Engineer: The target is a DUF4367 domain-containing protein from Bacillota: MGTYVEKPSLKVDWEQYADHATNDSMVKRGINQEMVDSYVANGKALSQGNGKYAFVSRDGVAVVTSNGKLVTTWSSANFDANMLEIVDKLFGKGK

The starting binder is a nanobody, numbered sequentially along its chain: QVQLVESGGGLVQAGGSLRLSCAASGSIYDALKLGWYRQAPGKQRELVAAINFLEFTTYADSVKGRFTLSRDNAKNTVYLQMNSLKPEDTAVYYCNVKDLDEYWGQGTQVTVSS

Folding the sequences together gives this model.
């Protein structure tokens, strides 16, 4: 588990970093830009080092570089038991 | 869609080392989880080591401190460095990648003689 940090002022820069491979992966996973922006806005941030942050929410996760490039995103539809445990630790049980 | 090919298995004396490689036919850069499982004859397939997209790594208790999972995203390759091998590590080792689907390699035999 990386270092838990307060929510940084960080957003995905869709104009600068949108590319076909990222868009294709998102479409296959049923994730659009609004969903990713929601994960970043509502998620708790874990620092992964080297300028990467994982924004973890109950609905999904986005991994974003400090300059606004989306590295990967997965919705809660794809969380396995380990991911659900991480979410429970971050947000508490009962949700 | 993604094909996985393991290599690096073989016969080795106890206490020795092997490095397994898994070459993927496509990008595994943003996969949900990737790693290695093994299956000895008459036993169920068991997790050896895996890393998820949050970079959390899990090792089976029996291999902690001896095995190291790594990857080279530029080469679409996953590695398992196996040190201080024991006869009980004898098994077929399988590369596994989880994206929306789950992909498995054909396996590579590791045999550790006493």
């Amino acid at each position: 588990m990386g270092t838990y940090v307060e929510k940084p002022s960080l957003k995905v820069d869709w104009e600068q970093y949108a590319d076909h491979a990222t868009n294709d992966s998102m479409v296959k996973r049923g994730i659009n830009q609004e969903m990713v922006d929601s994960y970043v806005a509502n998620g708790k941030a874990l620092s992964q080092g080297n300028g990467k942050y994982a924004f973890v929410s109950r609905d999904g996760v986005a991994v974003v570089t400090s300059n606004g490039k989306l590295v990967t995103t997965w919705s809660s539809a794809n969380f396995d038991a380990n991911m659900l445990e991480i979410v429970d630790k971050l947000f508490g049980k009962g949700k | 869609q993604v094909q996985l090919v393991e290599s690096g298995g073989g016969l080795v004396q106890a206490g020795g080392s092997l490095r397994l490689s898994c070459a993927a036919s496509g990008s595994i850069y943003d996969a949900l989880k990737l790693g290695w499982y093994r299956q000895a004859p008459g036993k169920q397939r068991e997790l050896v080591a895996a890393i998820n997209f949050l970079e959390f790594t899990t090792y089976a208790d029996s291999v902690k401190g001896r095995f190291t999972l790594s990857r080279d995203n530029a080469k679409n390759t996953v590695y398992l460095q196996m040190n201080s091998l024991k006869p009980e590590d004898t098994a077929v080792y399988y590369c596994n990648v989880k994206d929306l689907d789950e992909y498995w390699g054909q396996g590579t035999q590791v045999t550790v003689s006493s």

Analyst: All structures and binding effects here are model predictions, so experiments might show otherwise.

Engineer: Would L54Q with D99I make the binder stronger or weaker?

Analyst: Far weaker, by prediction. The binder's Leu54 rests on target Met83, while its Asp99 forms a salt bridge with target Arg29 and touches Trp74. The variant has no reliable pose. Losing either the hydrophobic contact or the charge pair could be responsible. The starting design remains our reference.

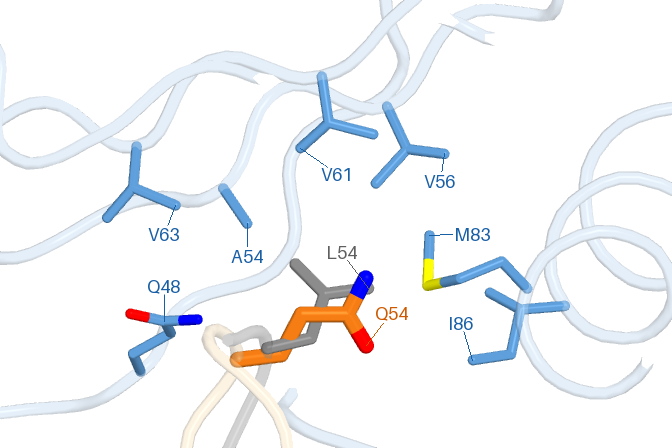
L54Q is laid onto the earlier pose, with the old side chain gray, the new one orange and target residues, including Val56 and Met83, blue. Only one of the repeated predictions is pictured each time, with dashes for its possible hydrogen bonds; the text counts only contacts that most of the models share.

Engineer: Is L100Y an improvement over the reference?

Analyst: No, a predicted setback. The binder's Leu100 lies against target Lys28, Arg29 and Trp74, whereas tyrosine keeps only Lys28. A rigid ring may fit there less well than a branched chain.

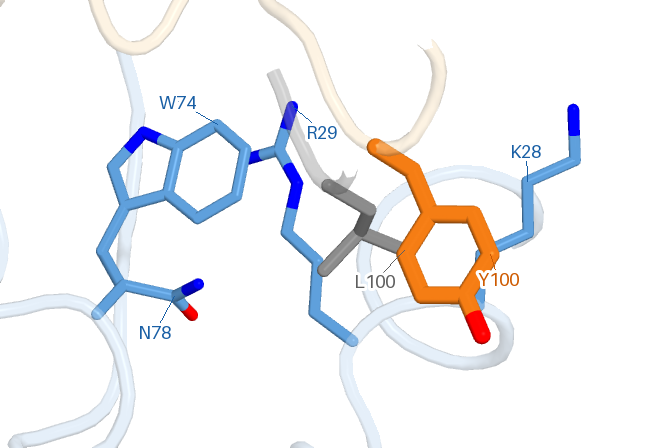
L100Y is shown with target Lys28, Arg29 and Trp74.

Engineer: After L32P, does the binder attach better?

Analyst: No, it is expected to attach far less well. Leu32 in the binder's CDR1 loop leans on target Trp74, and the variant cannot be placed with confidence. Proline may both sacrifice that contact and distort the loop.

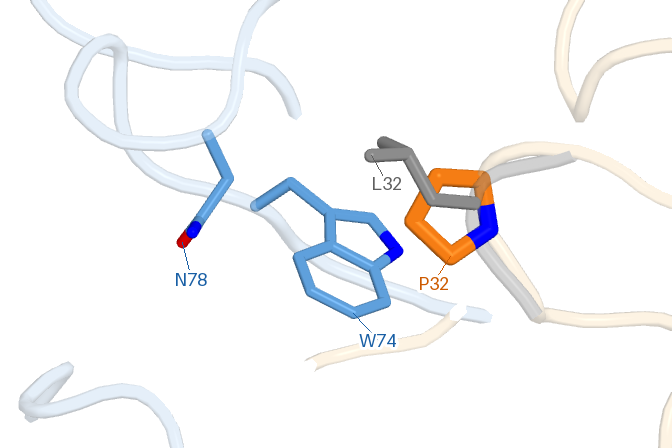
L32P is shown beside target Trp74 and Asn78.

Engineer: Would D99F with L100W be worth keeping?

Analyst: No, computed binding declines. These CDR3 mutations remove the charge that pairs with target Arg29 and put large rings where smaller side chains meet target Trp74. Crowding is plausible, but there is no dependable pose to show it.

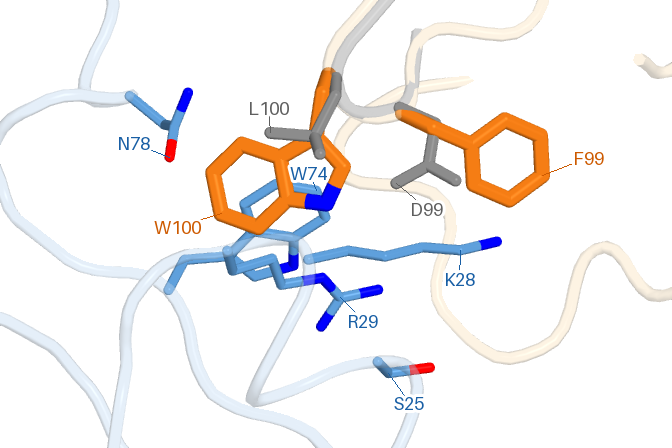
D99F and L100W are laid onto the earlier pose near target Lys28, Arg29 and Trp74.

Engineer: Do E55Y and F56W make the binder stickier?

Analyst: No, about equally sticky in the model. Binder position 55 loses its salt bridge to target Lys52, while Trp56 keeps the contacts with target Met1 and Ile86 and adds Leu46. Loss and gain may cancel, and the reference stays.

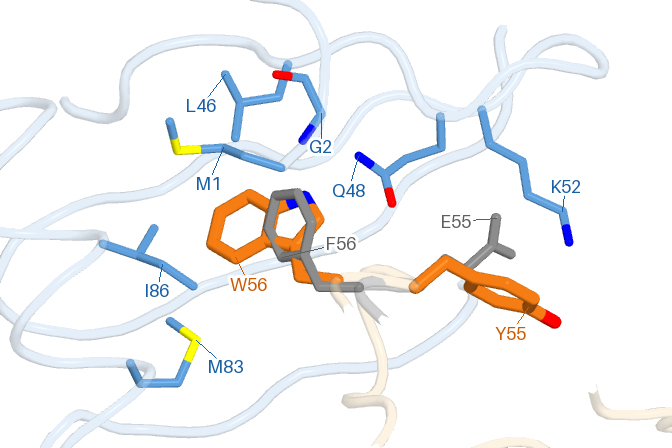
E55Y and F56W appear with target Met1, Leu46, Lys52 and Ile86.

Engineer: Would L100F give a stronger or weaker binder?

Analyst: Weaker, the prediction says. Like tyrosine, phenylalanine keeps target Lys28 but loses Arg29 and Trp74. The binder's Asp30 also loses its salt bridge, and extra packing by the CDR2 loop apparently cannot compensate. This points to the ring, rather than tyrosine's hydroxyl, as the difficulty.

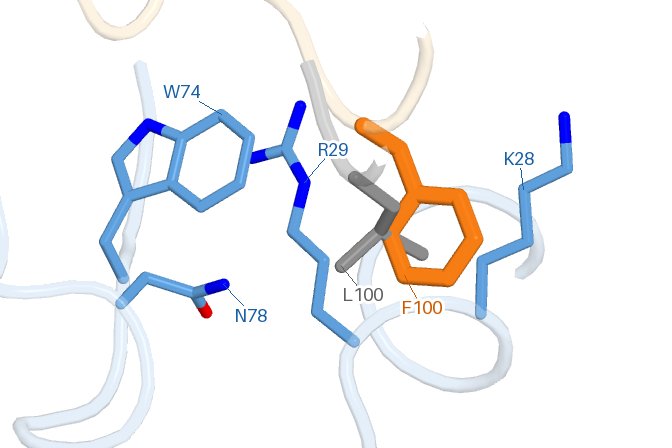
L100F is shown with target Lys28, Arg29 and Trp74.

Engineer: Is Y29R with L100Y an improvement?

Analyst: No, predicted binding falls, and the pose is uncertain. The binder gives up Tyr29, which sits against target Val71. Since L100Y is unfavorable alone, this step says little about the arginine.

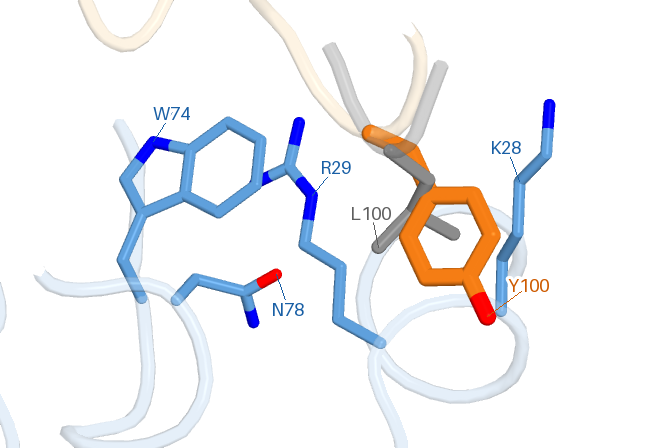
L100Y appears near target Lys28, Arg29, Trp74 and Asn78.

Engineer: Does the binder attach better after Y29M and L54R?

Analyst: No, far less well as modelled. The original residues touch target Val71 and Met83, respectively, and no trustworthy pose emerges for their replacements. A charge beside hydrophobic Met83 could be costly, though neither mutation is isolated.

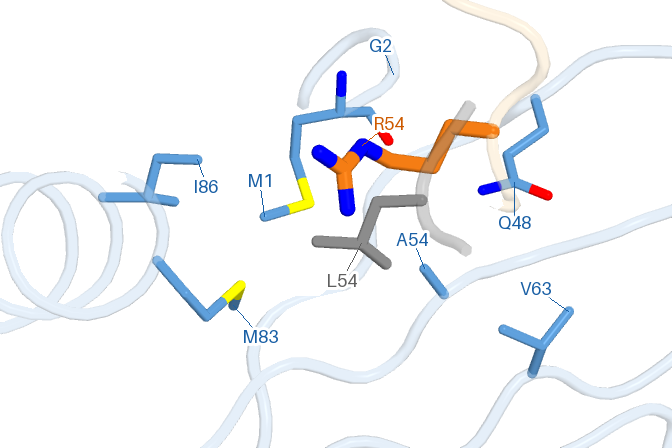
L54R is shown with target Gln48, Met83 and Ile86.

Engineer: Would F53P with L54I be worth adopting?

Analyst: No, binding is predicted to decline. The binder's Phe53 nestles among target Val61, Thr72, Trp74 and Met83, and its Leu54 shares Met83. Proline probably cannot fill the aromatic ring's space, but the pose is unresolved and isoleucine's part is unknown.

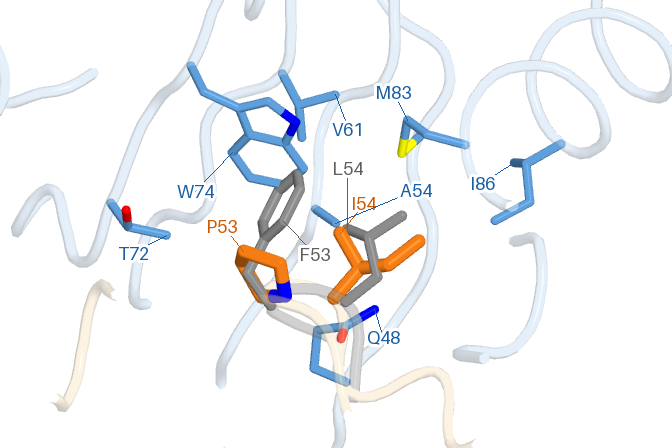
F53P and L54I appear with target Val61, Thr72, Trp74 and Met83.

Engineer: Does D30N make it stickier?

Analyst: No, computed stickiness is about the same, so the reference stands. The binder's Asp30 pairs with target Arg29, hydrogen-bonds to Ser25 and makes backbone hydrogen bonds to Arg29, Thr72 and Trp74. Asparagine instead bonds to the backbone of target Val71 and touches Val71 and Thr72, apparently an even trade.

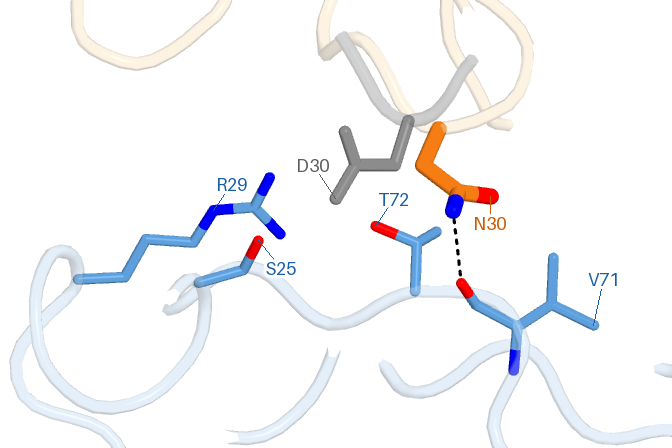
D30N is shown with target Ser25, Arg29, Val71 and Thr72.

Engineer: With F53Y and E102D, is the binder stronger or weaker?

Analyst: Stronger by prediction, and this becomes the reference. The binder's Tyr53 keeps target Val61, Thr72 and Trp74, loses Met83 and gains a backbone hydrogen bond to Gln48. Binder position 102 has no lasting contact before or after, so tyrosine is the likelier cause, though this step cannot separate them. The gain comes despite binder Arg71 approaching the similarly positive target Lys52.

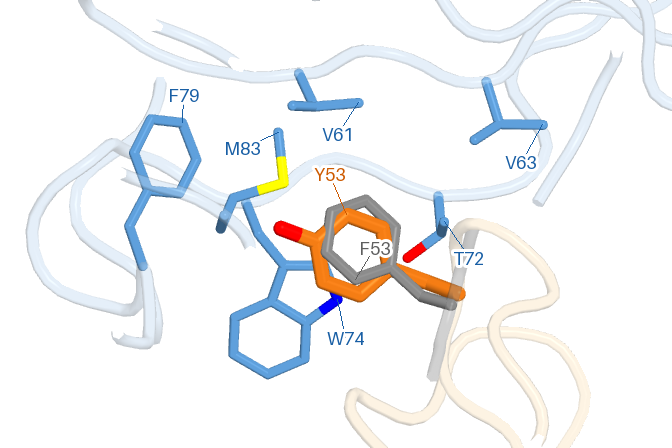
F53Y appears among target Val61, Thr72, Trp74 and Met83.

Engineer: Is L54V an improvement over that reference?

Analyst: Yes, a predicted improvement, and it is carried forward. Leucine touches target Val56 and Met83, while valine touches target Ala54 and Met83 and forms a backbone-to-backbone hydrogen bond with Gly2. Binder Tyr53 trades target Thr72 for Met83, binder Leu32 reaches target Asn78, and the two positive charges separate. The shorter side chain may let the loop settle more snugly.

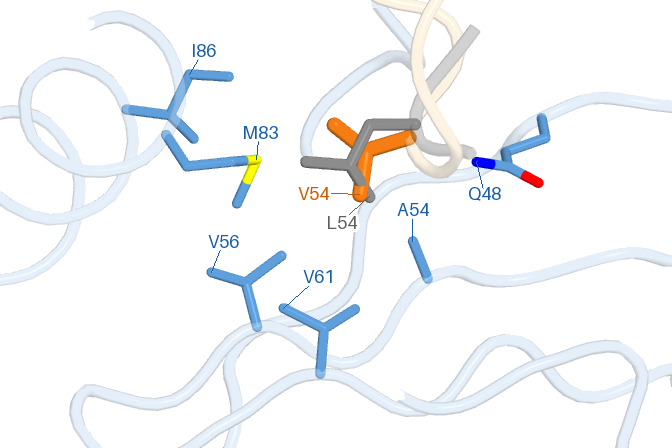
L54V is shown with target Ala54, Val56 and Met83.

Engineer: After Y29E and A31Y, does it attach better?

Analyst: Yes, far better in the model, and both join the reference. The binder's Glu29 retains the contact with target Val71 and adds a salt bridge to Lys52, which may offset binder Arg71 returning near that lysine. Binder Tyr31 only grazes target Thr72 and Trp74, much as alanine grazes Trp74. Binder Asp30 also rearranges its hydrogen bonds. The salt bridge is an appealing explanation, but neither mutation is tested alone.

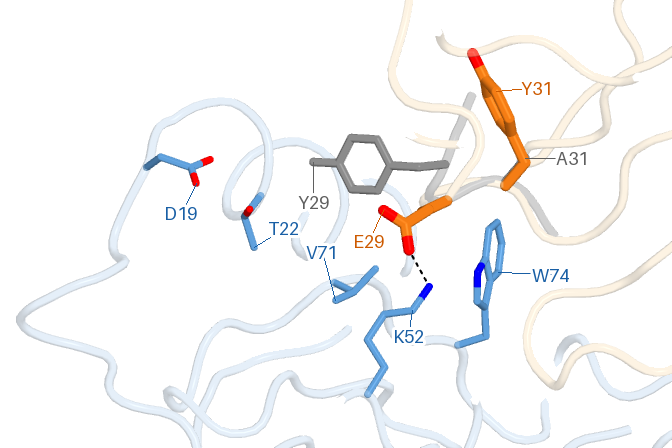
Y29E and A31Y appear with target Lys52, Val71 and Trp74.

Engineer: Would Y53R be worth keeping?

Analyst: No, expected binding drops sharply. Arginine adds a hydrogen bond to target Gln48, but exchanges tyrosine's contacts with Val61, Trp74 and Met83 for Val63 and Thr72. That largely hydrophobic patch seems to need an aromatic ring. Even a salt bridge gained between binder Lys33 and target Asp80 does not rescue the variant.

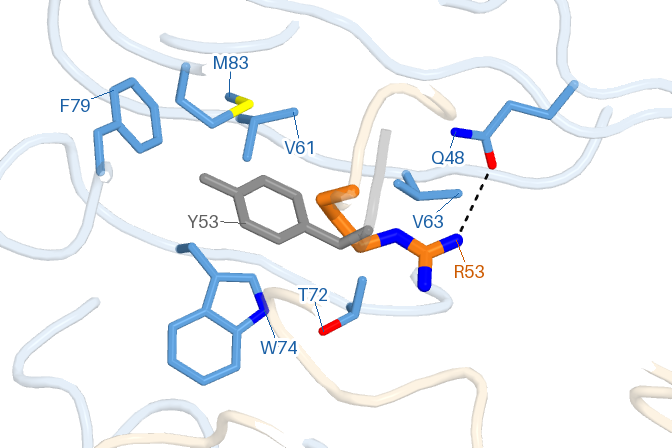
Y53R is shown with target Gln48, Val61, Trp74 and Met83.

Engineer: Does D30S make the binder stickier?

Analyst: No, it is predicted to be about as sticky, and the reference keeps Asp30. Serine loses the salt bridge to target Arg29 and the side-chain hydrogen bonds to Ser25 and Thr72, but its backbone bonds to Arg29, Thr72 and Trp74. As with asparagine, the charge looks dispensable.

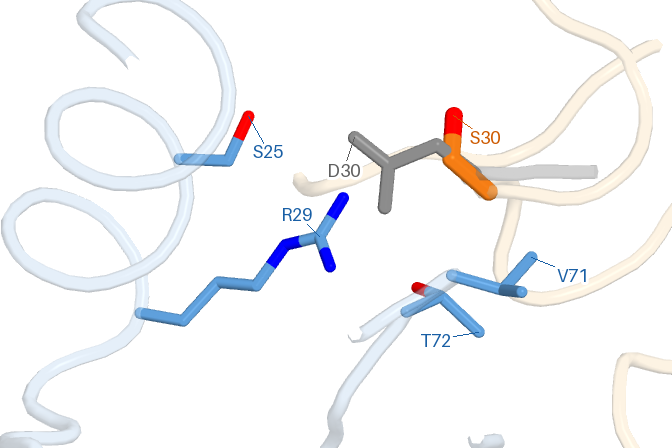
D30S appears with target Ser25, Arg29 and Thr72.

Engineer: Would Y31M with N52H make it stronger or weaker?

Analyst: Weaker, as computed. The binder's Met31 only brushes target Trp74, while its His52 presses on target Met83, which asparagine scarcely reaches. Meanwhile binder Tyr53 loses Met83 and its hydrogen bond to target Gln48, and binder Glu55 trades packing against target Met1 for a salt bridge to Lys52. Histidine may displace its neighbor, though methionine could contribute.

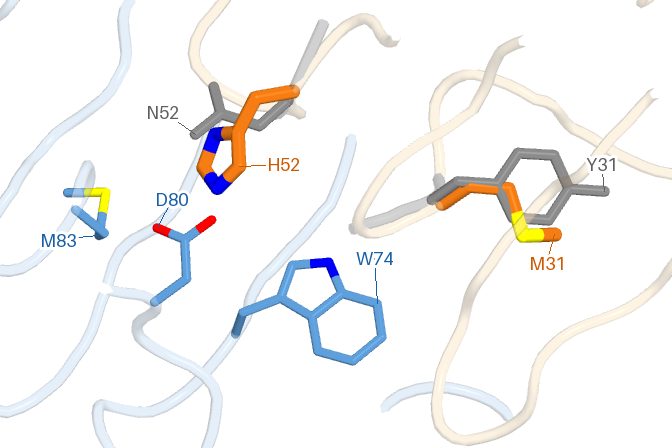
Y31M and N52H are shown with target Trp74, Asp80 and Met83.

Engineer: Which design is best overall?

Analyst: The one carrying Y29E, A31Y, F53Y, L54V and E102D. It has a confidently modelled interface and is predicted to bind far better than the start: QVQLVESGGGLVQAGGSLRLSCAASGSIEDYLKLGWYRQAPGKQRELVAAINYVEFTTYADSVKGRFTLSRDNAKNTVYLQMNSLKPEDTAVYYCNVKDLDDYWGQGTQVTVSS

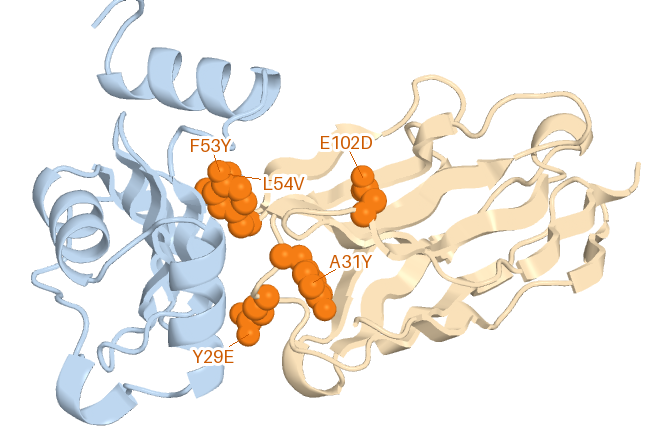
The whole final complex shows the target in pale blue and the binder in pale orange, with side chains that differ from the start as orange spheres.

Engineer: What does this target want from a binder?

Analyst: The predictions favor an aromatic ring at binder position 53, against target Val61, Trp74 and Met83, and a compact hydrophobic residue such as valine at binder position 54. They favor leucine at binder positions 32 and 100, beside target Trp74 and Lys28, respectively. They also favor binder Glu29 facing target Lys52, although that evidence comes paired with binder Tyr31.

Binder position 30 accepts aspartate, asparagine or serine. The binder's Phe56 covers target Met1 and Ile86, and its Asp99 pairs with target Arg29, but neither is varied alone.

In the binder, the predictions argue against proline at 32, arginine at 53 and aromatic rings at 100. Proline at 53, glutamine or arginine at 54, and hydrophobic replacements at 99 also look risky, though they appear only in paired mutations.